# Side-chain replacements in a minibinder against a VapC toxin

The target is a VapC family toxin from a Brevundimonas type II toxin-antitoxin system.

Target sequence: MFYLDASIIVASVIREARTADVQDWWEAQRSDITFSAWTLTESISALSLRLRNGSITAAEKQNAVGFIRRIPNSYQRVPISEAHFLTAMRYTDQHELGLRAGDALHVAIAADFQHVVVTLDKKMADAANRLGVQVLLL

Starting binder sequence: MSKNLSKKQKDALDIYVFFYWIENADELLSLSEDELEKKVYKDAEEAGLFAEYVLEKIKKIRSKN

Modelled complex:
Amino acid sequence: MFYLDASIIVASVIREARTADVQDWWEAQRSDITFSAWTLTESISALSLRLRNGSITAAEKQNAVGFIRRIPNSYQRVPISEAHFLTAMRYTDQHELGLRAGDALHVAIAADFQHVVVTLDKKMADAANRLGVQVLLL
Amino acid sequence: MSKNLSKKQKDALDIYVFFYWIENADELLSLSEDELEKKVYKDAEEAGLFAEYVLEKIKKIRSKN
Repeated sequence: MFYLDASIIVASVIREARTADVQDWWEAQRSDITFSAWTLTESISALSLRLRNGSITAAEKQNAVGFIRRIPNSYQRVPISEAHFLTAMRYTDQHELGLRAGDALHVAIAADFQHVVVTLDKKMADAANRLGVQVLLL
Repeated sequence: MSKNLSKKQKDALDIYVFFYWIENADELLSLSEDELEKKVYKDAEEAGLFAEYVLEKIKKIRSKN
């Protein structure tokens, strides 16, 4: 199972430099995709930021949010528990990793389910690898 | 017919095509060519989208599978 972080979702729902590569990868793996409620929340937040900084239009954001809301119709998400937050706390406490709290939560959730974290973020991928968590950098 | 689509319109349609495919791939792969064309054209028109563009893209994706 491939656990998607927000960078993968955002690249799929708006046109960016990596969109074609991410969508091609997702289509090829379409039977083995998962995510969490945190993936959805962070993705919406990232789209709101792009609207505020002028990177996308209101119409583009509305369209992208519509696709994000459809993802659960085709894919089951993994549940989040208190234990995931405690594990994320231990990960982000390791200051040498430079792993931000939101990214640490993705890694903690994926690790619990033995899923492969999929991300466009090299720093997150490097931290996950150093933690011994399976990761795919696209 | 589709010669006047802007880059932004094509980008939006391409995103729709991707999600339409991943949501429906198993069914679309099982259909005959005639059934595929009828279903995809109808679904795209009901969504208010340029159906010829969507159908052309879906047929291309299916041919790779």

All structures and binding outcomes described here come from computation, not from experiment.

## Round 1: N65R

What does N65R do at the binder's C-terminus? Predicted affinity stays about level. Asn65 only grazes target Glu27 and Arg30, whereas Arg65 forms a salt bridge with Glu27, and binder Asp26 gains one with target Arg30. Exposure to water may make these bridges worth little. The starting design remains the current lead.

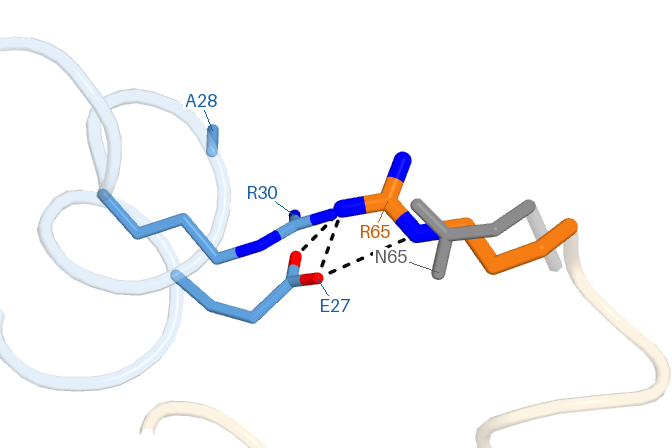
N65R beside target Glu27, Ala28 and Arg30, with the old side chain gray, the new one orange and target residues blue. The close-ups each come from a single predicted structure, whose polar contacts are dashed; the text follows the consensus of the predictions, so the two can differ.

## Round 2: K8T/Y16F/N65S

How does the binder fare with K8T/Y16F/N65S? The combination is expected to reduce affinity and is dropped. In the binder's first helix, Thr8 loses the salt bridge from Lys8 to target Glu60, while Phe16 rests on target Phe67 as Tyr16 did. Binder Ser65 stays peripheral. The lost bridge is a plausible cost, even though binder Asp11 and Asp14 gain bridges to target Arg15.

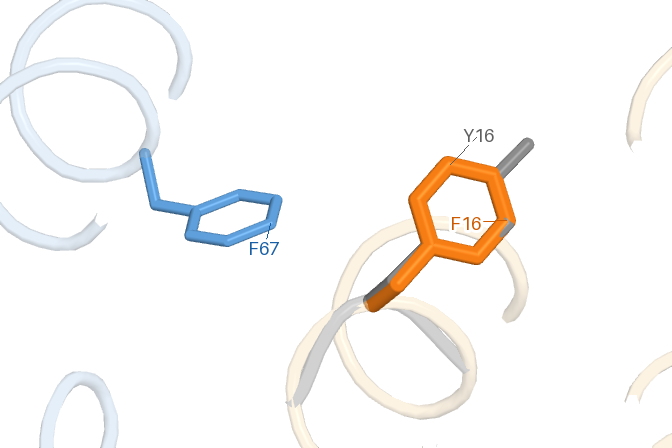
Y16F next to target Phe67.

## Round 3: F18M

What follows from F18M, in the first helix? Predicted affinity falls sharply. Binder Phe18 lies against target Gln23 and Trp26, but with methionine the binder cannot be placed reliably. Methionine is hydrophobic but flexible, so the site seems to prefer a rigid, nonpolar ring. Phe18 stays.

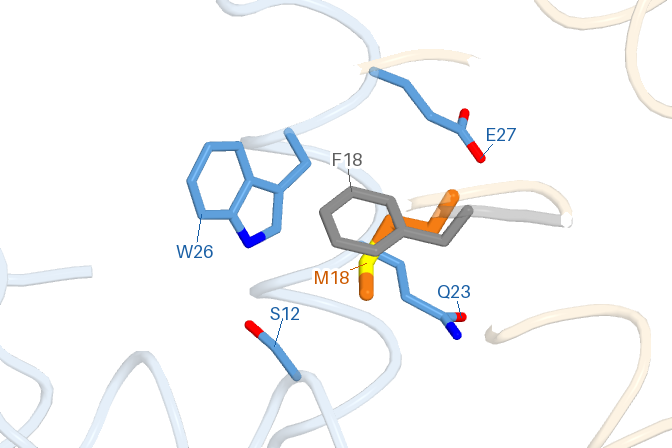
F18M among target Ser12, Gln23, Trp26 and Glu27.

## Round 4: D11L/A12S/F19Y

Does D11L/A12S/F19Y help or hurt? It is expected to reduce affinity greatly and is discarded. Binder Phe19 sits among target Ser12, Val13, Phe67 and Ile71. Tyr19 hydrogen-bonds to the Val13 backbone but leaves Ser12 and Ile71. Binder Leu11 keeps the packing on target Arg15, and binder Ser12 makes little contact.

Although binder Phe18 gains neighbors, Ile15 loses target Val13 and Phe67, and Lys8 loses its bridge. The added hydroxyl may disturb a largely nonpolar patch, but its effect is not isolated.

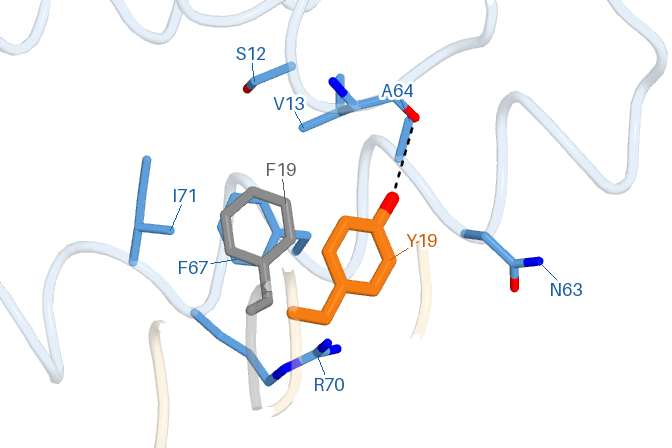
F19Y with target residues including Val13, Phe67 and Ile71.

## Round 5: F19R/W21F/E23D

Where does F19R/W21F/E23D leave the design? Predicted affinity falls, so the current lead stands. Binder Arg19 hydrogen-bonds to the backbone of target Val13 and lies along Asn63 and Phe67, giving up Ile71. Binder Phe21 still touches target Glu27, without the hydrogen bond of Trp21, and Asp23 preserves the bridge to target Arg70. Binder Ile15 and Tyr16 both lose target Phe67. A charge in that nonpolar patch is the likeliest cause.

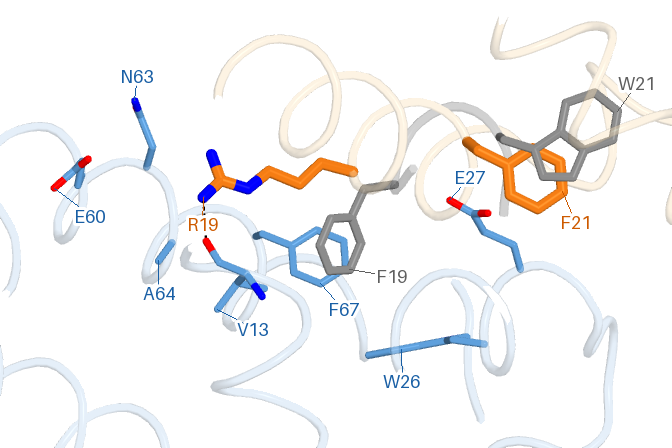
F19R/W21F near target Val13, Glu27, Asn63 and Phe67.

## Round 6: D11E/Y16T/F18K

What is the effect of D11E/Y16T/F18K? A steep fall in predicted affinity rules it out. Binder Asp11 originally meets target Arg15, Tyr16 meets target Phe67, and Phe18 meets target Gln23 and Trp26. The variant has no dependable binding geometry. Given round 3, losing the Phe18 ring could be enough to explain this.

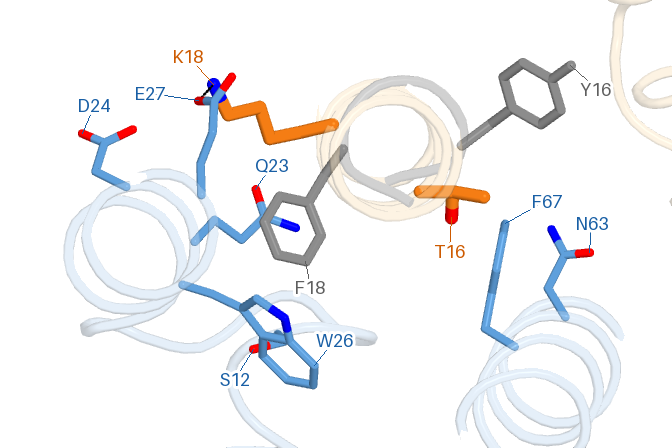
Y16T/F18K with target Gln23, Trp26, Glu27 and Phe67.

## Round 7: F18Y

How does F18Y, which adds a hydroxyl to the ring, compare? This replacement is expected to reduce affinity severely and is rejected. No trustworthy complex emerges. Aromaticity alone appears insufficient beside target Gln23 and Trp26, where the hydroxyl may lack room or a hydrogen-bond partner.

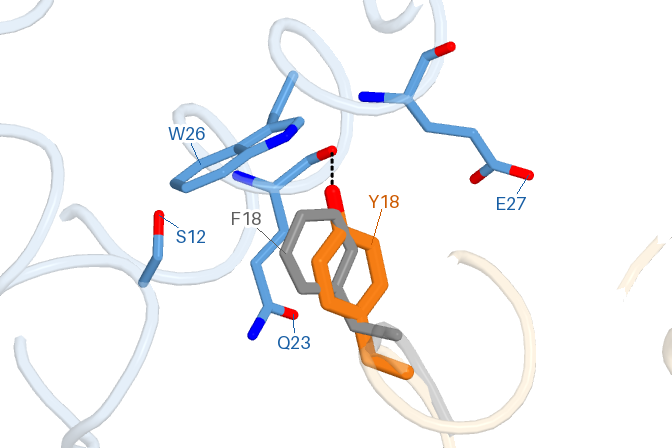
F18Y beside target Ser12, Gln23, Trp26 and Glu27.

## Round 8: I22V

What happens when I22V shortens a first-helix side chain by one carbon? Predicted affinity falls, and the binder keeps Ile22. Isoleucine reaches target Trp26 and Glu27, while valine reaches only Glu27. Hydrophobic contact with the tryptophan ring is probably what the extra carbon supplies.

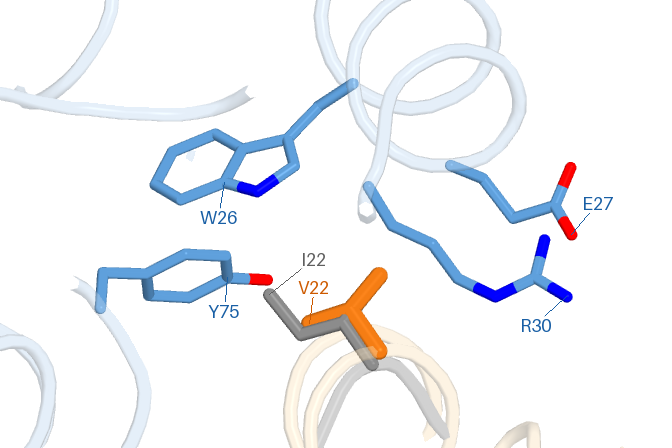
I22V near target Trp26, Glu27, Arg30 and Tyr75.

## Round 9: F18Q

Which way does F18Q move the prediction? Modelled affinity falls a long way, leaving the current lead in place. The variant cannot be positioned with confidence, so its contacts are unknown. A polar amide presumably cannot reproduce the phenyl ring's fit against target Gln23 and Trp26.

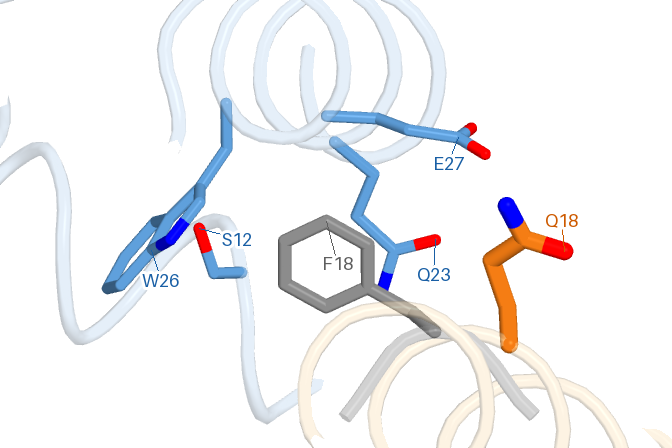
F18Q facing target Ser12, Gln23, Trp26 and Glu27.

## Round 10: K8Y/I22L/E23Q

What comes of K8Y/I22L/E23Q? Together they are expected to reduce affinity, and none is kept. Binder Tyr8 leans on target Glu60 without the former salt bridge, and Gln23 only brushes target Arg70, which Glu23 had bridged. Binder Leu22 holds target Trp26 but loses Glu27. These losses apparently outweigh new bridges to target Arg15 and Arg30.

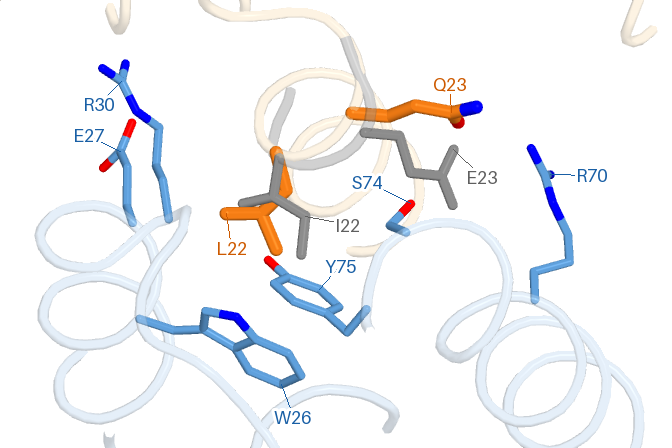
I22L/E23Q with target Trp26, Glu27, Arg70 and Ser74.

## Round 11: F18R/F19V/E23I

How does the interface respond to F18R/F19V/E23I? Predicted affinity falls heavily, and the set is abandoned. The binder shifts, its Arg18 bridging to target Asp24 and Glu27 but leaving Trp26. Binder Val19 retains only target Phe67. Binder Ile23 trades its salt bridge for packing on target Phe67, Arg70 and Ile71 and a backbone hydrogen bond to Ser74. The new contacts seem a poor exchange for both phenyl rings.

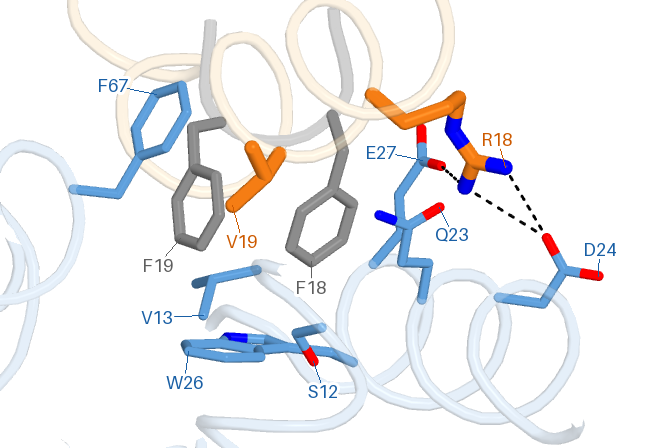
F18R/F19V among target Val13, Asp24, Trp26, Glu27 and Phe67.

## Round 12: Y16K/I22Y/L29F

What does Y16K/I22Y/L29F bring? It is expected to reduce affinity drastically, so the current lead holds. Beforehand, binder Tyr16 contacts target Phe67, Ile22 contacts target Trp26 and Glu27, and Leu29 skims target Arg30. Afterward, no reliable arrangement is found. Binder Tyr22 might be too bulky, but there are no contacts to settle the cause.

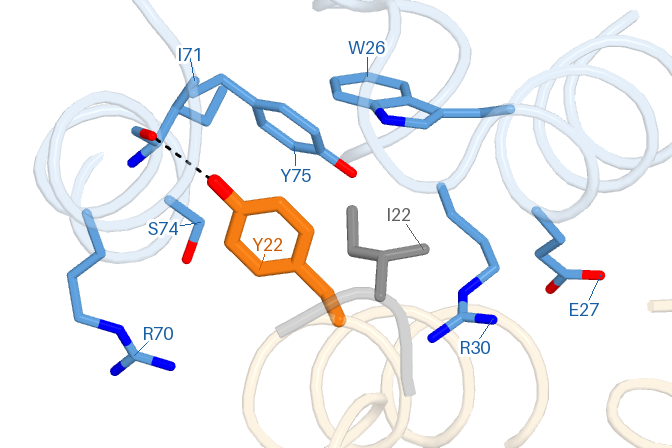
I22Y surrounded by target Trp26, Glu27, Arg70 and Tyr75.

## Round 13: W21F

What does W21F do on its own? Predicted affinity rises, and this variant becomes the current lead. Binder Phe21 gives up the tryptophan's hydrogen bond to target Glu27 but packs against both Glu27 and Arg30. Binder Phe18 gains target Ser12 and Glu27, and Ile61, in the binder's third helix, also reaches Glu27. Meanwhile, binder Tyr16 loosens from target Phe67, and Phe19 from target Ser12.

The smaller ring may let its neighbors settle more favorably. The result also suggests that the loss in round 5 came from the accompanying replacements.

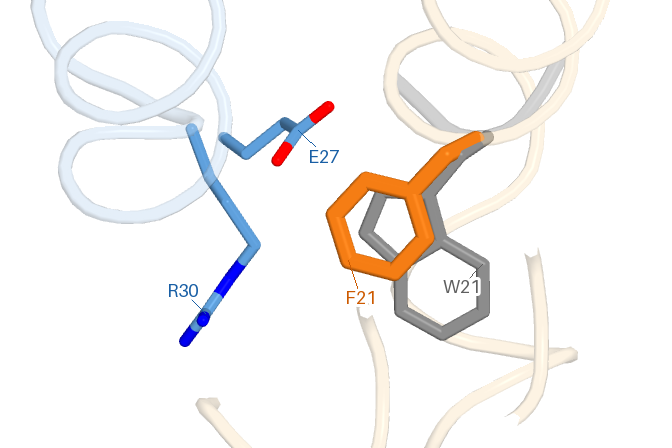
W21F beside target Glu27 and Arg30.

## Round 14: L29H

With Phe21 now in the binder, what does L29H change? It is expected to reduce affinity and is not adopted. Binder Leu29 now rests against target Arg30, and His29 keeps that contact while adding a hydrogen bond. Elsewhere, binder Asp11 gains a bridge to target Arg15, and Lys8 loses its bridge to target Glu60. That loss may contribute, but the local contacts do not explain the result.

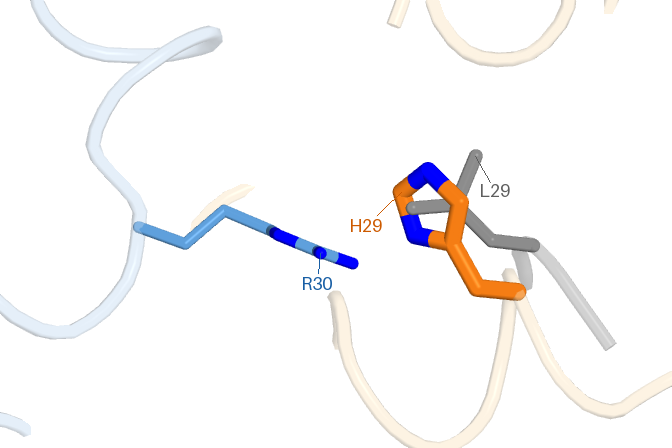
L29H next to target Arg30.

## Round 15: D11V/D14T/F18T

How does D11V/D14T/F18T turn out? Predicted affinity falls far below that of the current lead, which is retained. There, binder Asp11 lies on target Arg15, Asp14 grazes target Gln23, and Phe18 nestles among target Ser12, Gln23, Trp26 and Glu27. The variant yields no credible placement, probably because threonine cannot fill the ring's space.

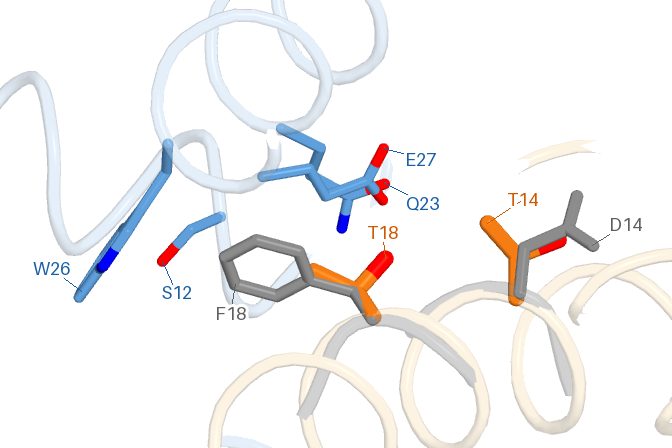
D14T/F18T, laid onto the earlier design's pose, with target Ser12, Gln23, Trp26 and Glu27.

## Round 16: Y16T/F21Y/A25Q

What results from Y16T/F21Y/A25Q? The combination is expected to enhance affinity and becomes the current lead. Binder Ala25 hardly reaches target Arg30, whereas Gln25 hydrogen-bonds to the backbone of target Glu27 and Gln29. Binder Tyr21 keeps target Glu27 but loses Arg30, and Thr16, like Tyr16, only skims target Phe67.

Binder Ile22 also gains target Tyr75, and Asn65 gains a backbone hydrogen bond with target Arg30. The glutamine's reach and hydrogen bonds are a plausible source of the gain, though no variant isolates them.

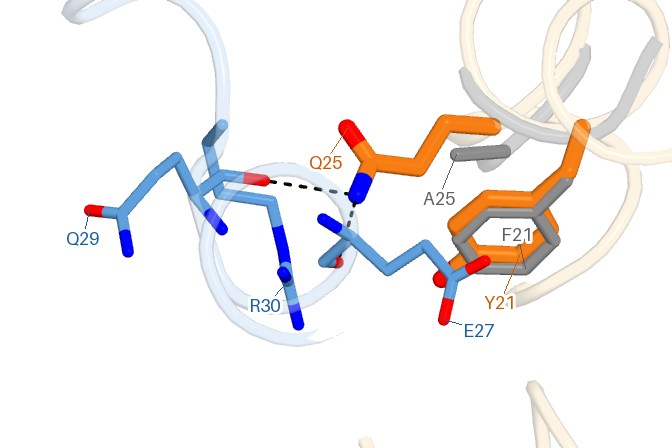
F21Y/A25Q near target Glu27, Gln29 and Arg30.

## The resulting design and what the target wants

The best design overall differs from the start by Y16T/W21Y/A25Q.

Final binder sequence: MSKNLSKKQKDALDITVFFYYIENQDELLSLSEDELEKKVYKDAEEAGLFAEYVLEKIKKIRSKN

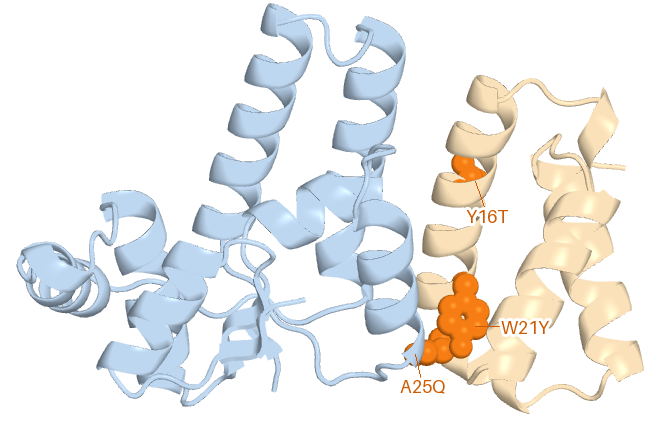
The whole final complex, with the target pale blue, the binder pale orange and side chains that differ from the start as orange spheres.

The predictions favor a nonpolar face on the binder's first helix. Phe18, against target Gln23 and Trp26, has the clearest support, since every variant lacking it fares far worse. Binder Phe19 covers target Val13, Phe67 and Ile71, although it is only ever replaced alongside other residues, and the untested Ile15 packs nearby. Binder position 22 favors isoleucine, which is long enough to reach target Trp26.

Around this core, the preferred designs pair binder Lys8 with target Glu60 and binder Glu23 with target Arg70. They carry phenylalanine or tyrosine instead of tryptophan at binder position 21, and the best combines a glutamine at 25, bonded to the target backbone, with threonine at 16.

The predictions argue against replacing binder Phe18, shortening Ile22, or putting polar or charged groups at position 19. They also disfavor trading core packing for extra salt bridges or hydrogen bonds, which repeatedly appear in designs whose predicted affinity falls.